# Single replacements in a nanobody against a GIY-YIG nuclease family protein

The target was a bacterial GIY-YIG nuclease family protein.

Target sequence: MTTEKRKQLKDAYRDRHPEMGVLFFRCTPTSETFLMSATDIPAKFNHLRFQLADGLCPNKRLQELWKEYGEAAFETGTVKTLKYDDPNADHTEDLELLLELCLLDDPSSQRLWK

Starting nanobody, numbered sequentially along the chain: QVQLVESGGGLVQAGDSLRLSCAASGLDIGNYDLGWFRQAPGREREFVASIEQSLTIHYGTDSVKGRFAISRDNAKNTMYLQMNSLKPEDTAVYYCAAFRFDPYGTLEVYWGQGTQVTVSS

Structure prediction before any mutation:
């Protein structure tokens, strides 16, 4: 890999704008829905699925459901998004507002991360 | 330019009441849902109350419900938080917010700068 190509890859990664907002896991058989905010939704999904596969998810209930029903019984996706200009800025307050609004909109949902 | 300005904070005794105001300029609050959040030192910002364009009201915790009342006056472009029976644990900086979703489900939000409420025993 050339020095120029390596620099191009670093710049592209630094400037990436992943989907930011609130994601969900929904256990279809039980209708239990788990929400969390994420600055990088695709990356957070990958991390959570890895934890669930290894039995290391910090959310006990979500881990139990994953073991009982399996991955195929879950729906996953994005609930709402947050528009942002700078991916490296602090989005904590906006994301907490967004998560609260998503929880209010679906009273059967719960926080994935406490 | 959009600006939300809180007022009405201050130092009070436990059991007292305060009325916070949030005056908006650069937007018509009639087109937004409105809310109050608070942040005590060393803690994360906490949802207090919201009032939708439809006038549906939500409260963050049971300890706030029944003591606090959120309202809006679209004609004055202002919203309010009436806080009764104040307790020392209500001590925080209170922030107002105006927010809505665009047709694609993306959040538009504006925050005020905050007003300090301090409740002494």
């Amino acid at each position: 890999m050339t020095t120029e190509k390596r620099k191009q890859l670093k710049d592209a990664y630094r400037d990436r704008h992943p989907e930011m907002g609130v994601l969900f896991f929904r256990c279809t058989p039980t209708s239990e829905t788990f929400l969390m905010s994420a600055t990088d939704i695709p990356a957070k999904f990958n991390h959570l699925r890895f934890q669930l596969a290894d039995g290391l998810c910090p959310n006990k209930r979500l881990q139990e459901l994953w073991k009982e029903y399996g991955e195929a019984a879950f729906e996953t996706g994005t609930v709402k998004t947050l528009k942002y200009d700078d991916p490296n800025a602090d989005h904590t307050e906006d994301l907490e507002l967004l998560l609260e609004l998503c929880l209010l909109d679906d009273p059967s949902s719960q926080r994935l991360w406490k | 330019q959009v600006q939300l300005v809180e007022s009405g904070g201050g130092l009070v005794q436990a059991g007292d009441s305060l009325r916070l105001s949030c005056a908006a300029s650069g937007l018509d609050i009639g087109n937004y849902d409105l809310g109050w959040f608070r942040q005590a030192p060393g803690r994360e910002r906490e949802f207090v109350a919201s009032i939708e364009q439809s006038l549906t009201i939500h409260y963050g915790t049971d300890s706030v419900k029944g003591r606090f009342a959120i309202s809006r006056d679209n004609a004055k472009n202002t919203m309010y938080l009436q806080m009764n029976s104040l307790k020392p644990e209500d001590t925080a900086v209170y922030y107002c917010a105006a927010f809505r979703f665009d047709p694609y489900g993306t959040l538009e939000v504006y925050w005020g700068q905050g007003t300090q409420v301090t409740v002494s025993s």

All structures and outcomes below were predicted by computation, and none was measured.

## L to S at position 107

The first mutant changed L to S at position 107, in the binder's CDR3 loop. L107 had rested against target L82, L97 and L98 and formed a backbone hydrogen bond with target T81. Upon this replacement, the complex was predicted to form far less readily. The mutant could not be placed reliably, probably because a small, polar serine left the target's leucine cluster uncovered. The starting design remained the current lead.

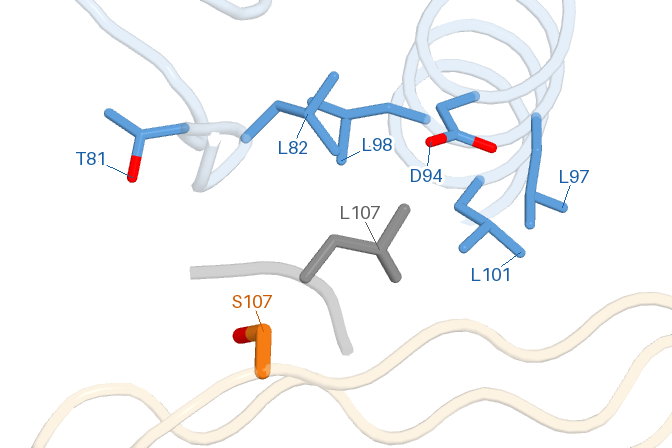
L to S at position 107, overlaid on the lead's pose, with the old side chain gray, the new one orange, and target residues including L82, L97 and L98 blue. Here and below, any dashes link polar atoms that lie close in one sampled model; the discussion ignores those that don't recur across predictions.

## H to Y at position 58

In CDR2, H58 lay against target L104 and was replaced by Y. With tyrosine there, predicted affinity held about steady, and the lead was retained. Y58 also touched L104, suggesting that either ring could cover this leucine.

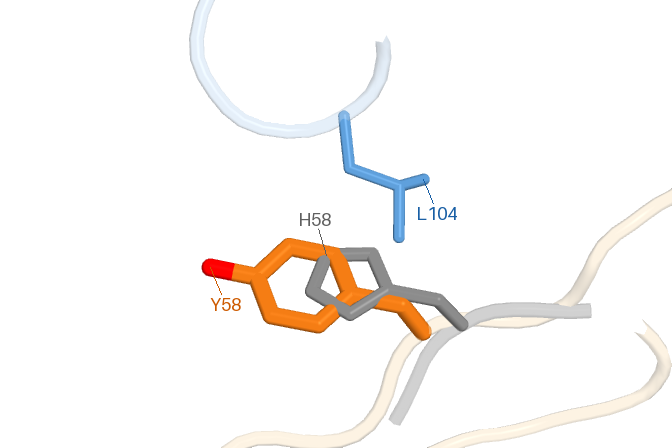
H to Y at position 58, beside target L104.

## L to I at position 107

Binder L107, in contact with target L82, L97 and L98, was exchanged for its isomer I. In the model, this appeared to have little effect on binding, and it was not adopted. I107 lost contact with L97 but kept L82, L98 and the backbone bond to target T81. Its similar size and hydrophobicity probably sufficed.

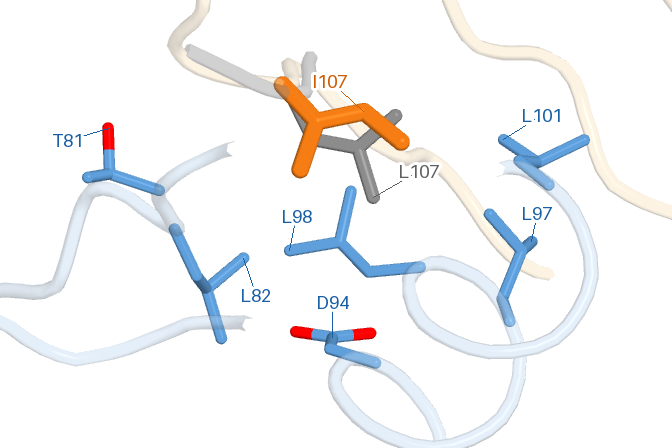
L to I at position 107, among target T81, L82, L97 and L98.

## L to V at position 107

L to V at position 107 shortened the side chain that reached target L82, L97 and L98. This severely impaired predicted binding relative to the current lead, and no dependable pose emerged. Isoleucine shares valine's branching near the backbone and was tolerated, so insufficient reach was the likelier cause.

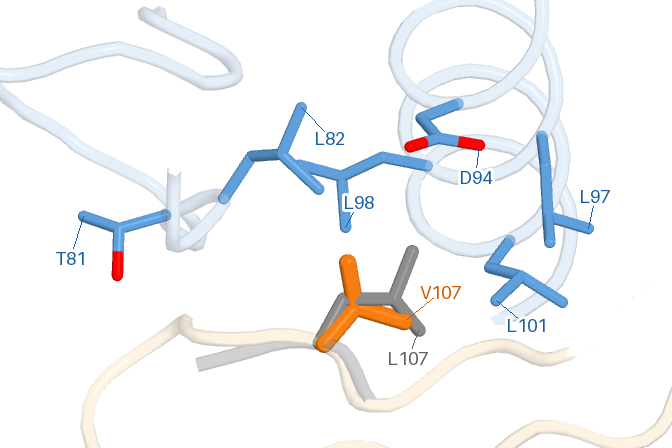
L to V at position 107, overlaid on the lead's pose near target L82, L97 and L98.

## T to H at position 106

In CDR3, T106 hydrogen-bonded to target T81 and touched target L82 and K83. Its replacement by H was predicted to preserve affinity at about the level of the current lead, which was kept. H106 retained a hydrogen bond to T81 and contact with K83, but not L82. Binder G105 and L107 also lost their backbone bonds to T81, and the contacts did not explain why these losses cost so little.

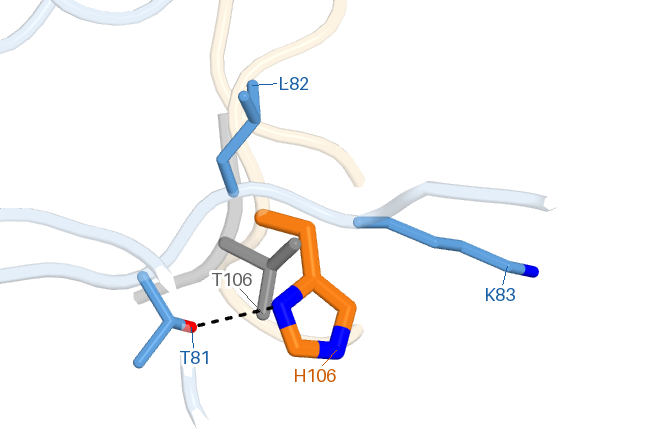
T to H at position 106, with target T81, L82 and K83.

## T to I at position 106

T to I at position 106 removed the hydroxyl from a residue that bonded to target T81 and lay against target L82 and K83. Predicted binding moved in neither direction, leaving the lead unchanged. I106 touched only K83, and the backbone bonds from binder G105 and L107 to T81 again disappeared. These bonds seemed dispensable in this background.

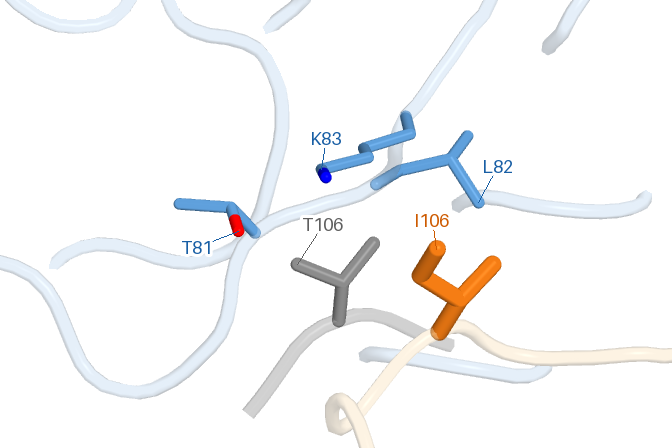
T to I at position 106, with target T81, L82 and K83.

## L to R at position 107

Binder L107, nestled among target L82, L97 and L98, was changed to R. Upon this replacement, the modelled complex formed far less readily than with the current lead. Its geometry was uncertain, but burying a long, positively charged side chain among leucines would probably be costly.

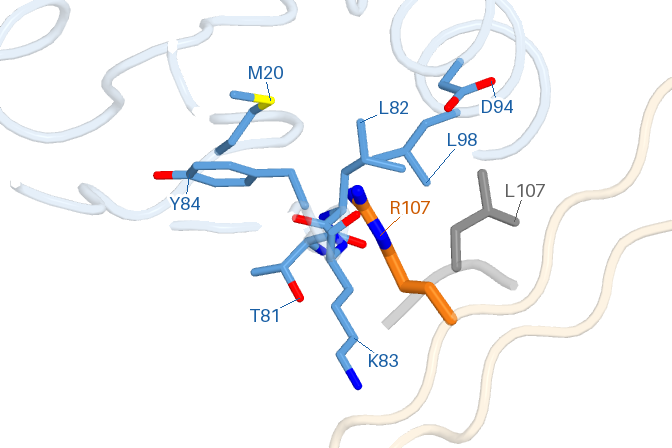
L to R at position 107, overlaid on the lead's pose near target L82, Y84, D94 and L98.

## F to R at position 99

In CDR3, F99 covered L97 and L101 on the target helix and was replaced by R. With arginine there, predicted affinity fell far below that of the current lead. No reliable arrangement was found, plausibly because a charged group had displaced a flat, hydrophobic cover for these leucines.

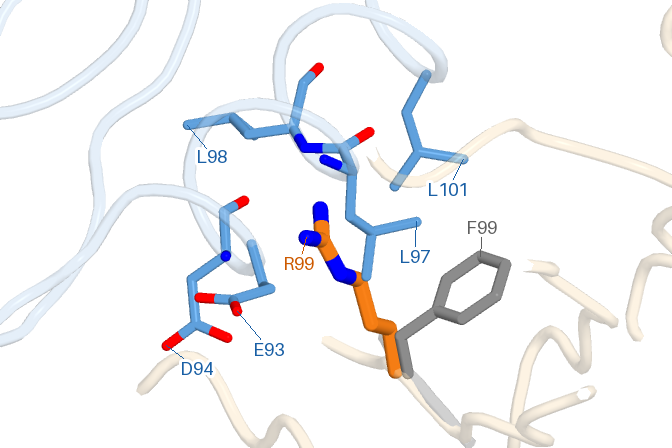
F to R at position 99, overlaid on the lead's pose near target D94, L97 and L101.

## L to F at position 107

L to F at position 107 put an aromatic ring where leucine had met target L82, L97 and L98. This appeared to impair modelled binding relative to the current lead. The mutant's contacts could not be assigned with confidence. Although hydrophobic, the ring may have been too broad and rigid for the space.

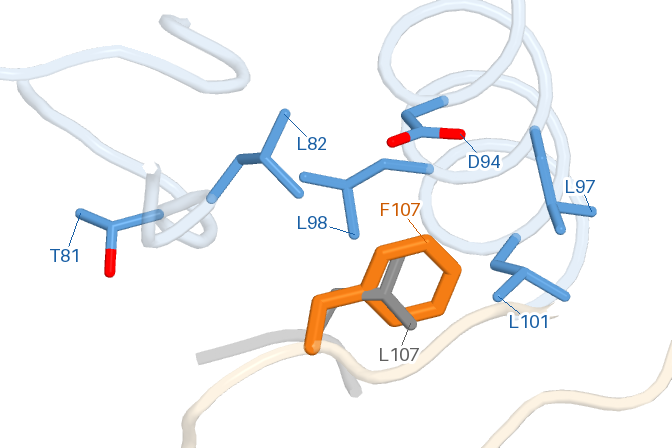
L to F at position 107, among target L82, L97, L98 and L101.

## G to Y at position 105

In CDR3, G105 formed a backbone hydrogen bond with T81 on the target strand. Replacing it with Y greatly weakened predicted binding compared with the current lead, and the model settled on no clear pose. The large ring may have crowded the strand or disturbed the shape of the binder loop.

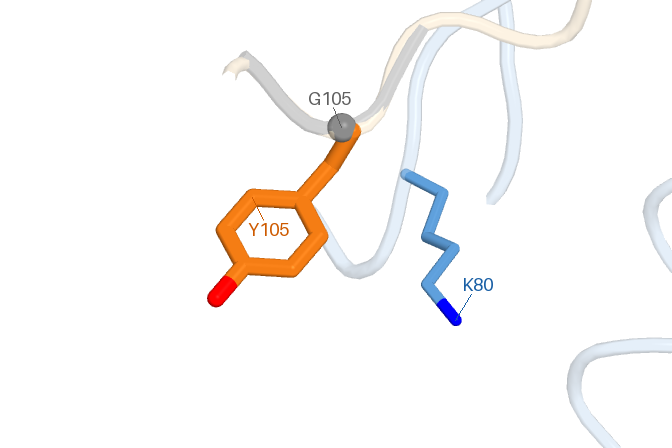
G to Y at position 105, beside target K80.

## F to H at position 101

The binder's F101, also in CDR3, bridged K80 on the target strand and L98 and L101 on the target helix. Its replacement by H was predicted to reduce affinity compared with the current lead. No trustworthy pose resulted. The smaller, more polar ring was probably a poorer partner for the leucines and the lysine's hydrocarbon stem.

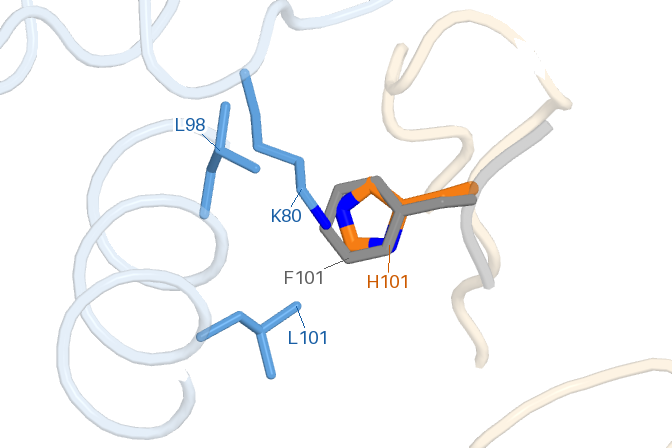
F to H at position 101, with target K80, L98 and L101.

## F to E at position 99

F to E at position 99 substituted an acid for the ring lying over target L97 and L101. Predicted binding moved sharply downward from the current lead, and the binder's placement was uncertain. Since arginine had also fared badly, this patch seemed to disfavor charge of either sign, loss of the ring, or both.

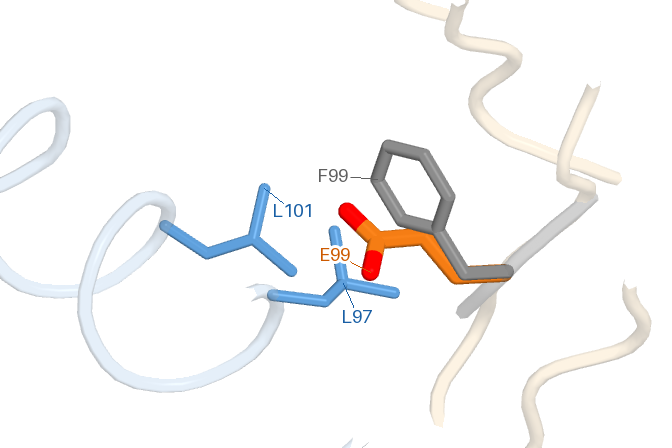
F to E at position 99, overlaid on the lead's pose near target L97 and L101.

## F to Y at position 99

F to Y at position 99 added a hydroxyl to the ring lying over target L97 and L101. Upon this replacement, the complex was predicted to form more readily, and the mutant became the current lead. Y99 touched the same leucines, consistent with a preference for an aromatic ring. The contacts did not reveal what the hydroxyl contributed.

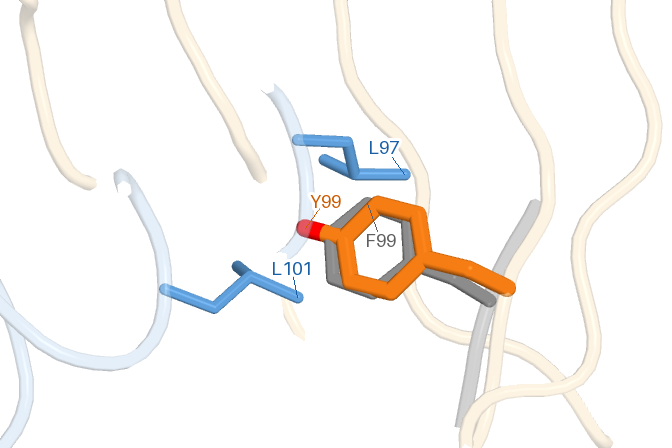
F to Y at position 99, with target L97 and L101.

## G to N at position 105

In the lead carrying Y99, G105, whose backbone bonded to target T81, was changed to N. With asparagine there, predicted affinity rose, and this mutant became the current lead. N105 kept the backbone bond while also touching and hydrogen-bonding to target K80. A compact polar side chain could apparently engage this lysine where tyrosine had been too bulky.

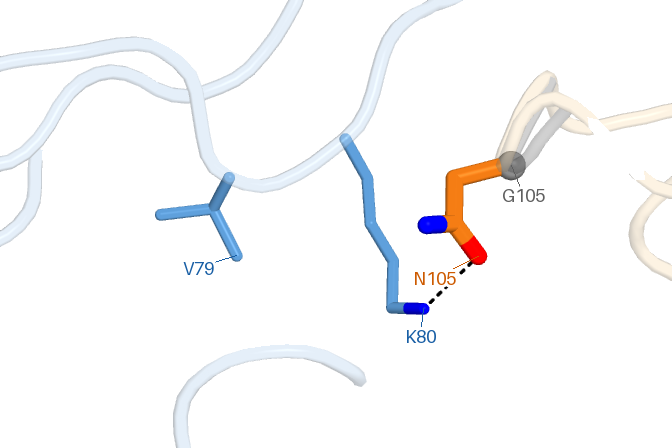
G to N at position 105, beside target V79 and K80.

## T to Y at position 106

With Y99 and N105 in place, binder T106, which bonded to target T81 and touched target L82 and K83, was replaced by Y. This appeared to impair computed binding, and it was not carried forward. Y106 lay against T81, L82 and K83 without the hydrogen bond. Isoleucine had lacked that bond at no evident cost, so tyrosine's bulk or the altered background may have mattered more.

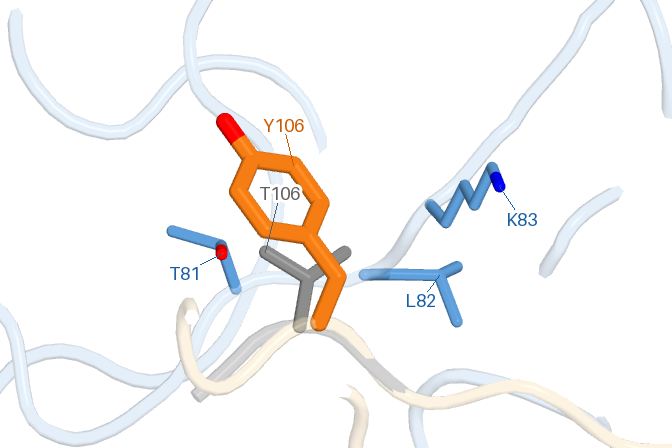
T to Y at position 106, with target T81, L82 and K83.

## L to M at position 107

Binder L107, which touched target L82, L97 and L98 and bonded to the backbone of target T81, was changed to M. The replacement improved predicted binding and joined Y99 and N105 in the current lead. M107 gave up L82, kept the other contacts and gained a backbone hydrogen bond with target K83. Its flexible, unbranched side chain may have filled the hydrophobic site while letting the two backbones pair more fully.

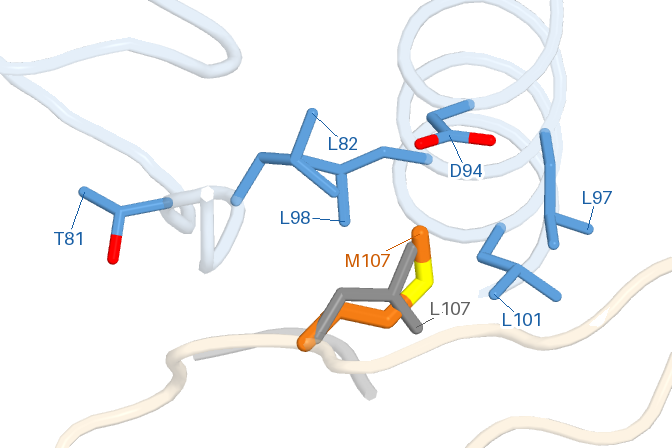
L to M at position 107, among target T81, L82, L97 and L98.

## T to K at position 106

Binder T106, now between N105 and M107, still bonded to target T81 and touched target L82 and K83. Its replacement by K was predicted to reduce affinity greatly compared with the current lead. K106 retained only the contact with K83. Repulsion between the two lysines was a likely cause, since uncharged isoleucine had been tolerated with the same contact, albeit in an earlier lead.

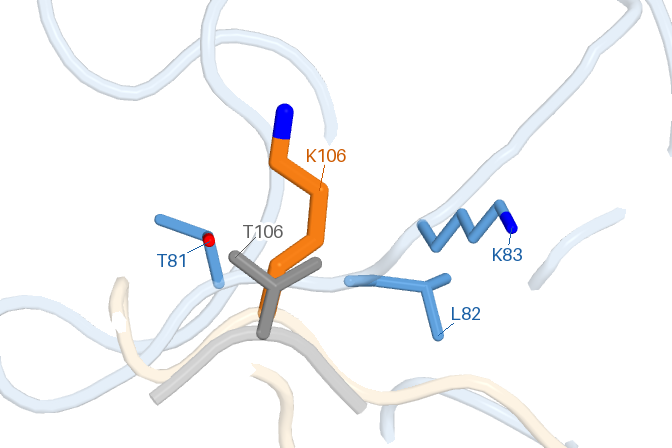
T to K at position 106, with target T81, L82 and K83.

## V to S at position 109

In CDR3, V109 sat against D94 and L97 of the target helix and was replaced by S. Predicted binding dropped steeply, so the current lead stood. No well-defined complex emerged, probably because the smaller, polar serine withdrew hydrophobic cover from L97.

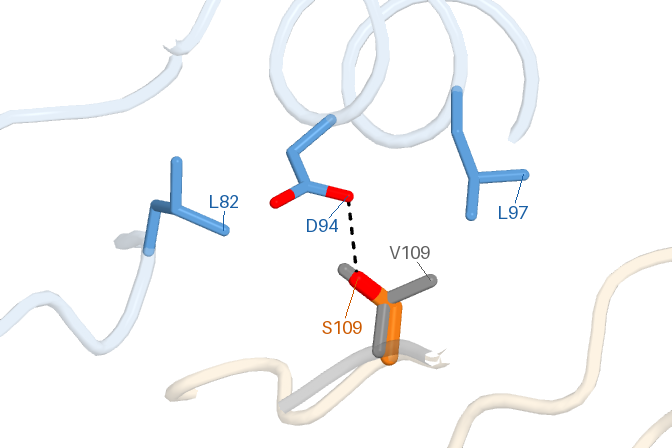
V to S at position 109, with target L82, D94 and L97.

## The final design and the target's preferences

The best design combined F to Y at position 99, G to N at position 105 and L to M at position 107. It was predicted to bind far better than the starting nanobody, and its interface was modelled with confidence.

Final sequence: QVQLVESGGGLVQAGDSLRLSCAASGLDIGNYDLGWFRQAPGREREFVASIEQSLTIHYGTDSVKGRFAISRDNAKNTMYLQMNSLKPEDTAVYYCAAYRFDPYNTMEVYWGQGTQVTVSS

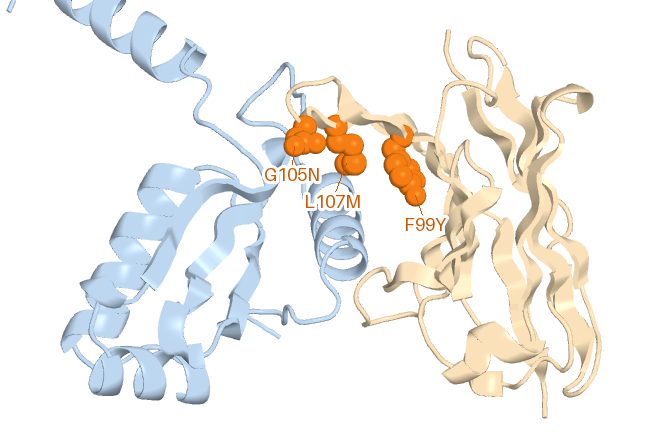
The whole final complex, with the target pale blue, the binder pale orange, and the side chains that differ from the start as orange spheres.

The predictions favored a binder that covered the leucines of the target helix while pairing its backbone with the neighboring strand. In CDR3, Y99, F101, M107 and V109 supplied the cover, and N105, T106 and M107 ran along target K80 to K83. Binder F37, F47, H58 and W111 extended the contact along the helix, and binder R45 formed a salt bridge with target E93. Binder E44 lay near the like-charged target E96, but no framework replacement was tested.

The favored side chains were an aromatic ring at position 99, preferably tyrosine, phenylalanine over histidine at 101, and valine over serine at 109. Position 107 called for a nonaromatic hydrophobic residue larger than valine, with methionine ahead of leucine and isoleucine. A compact, polar asparagine suited position 105, nothing tested surpassed threonine at 106, and position 58 accepted histidine or tyrosine. The predictions argued against charged or small polar residues facing the target's leucines, large aromatic rings at positions 105 to 107, and a positive charge at 106 beside target K83.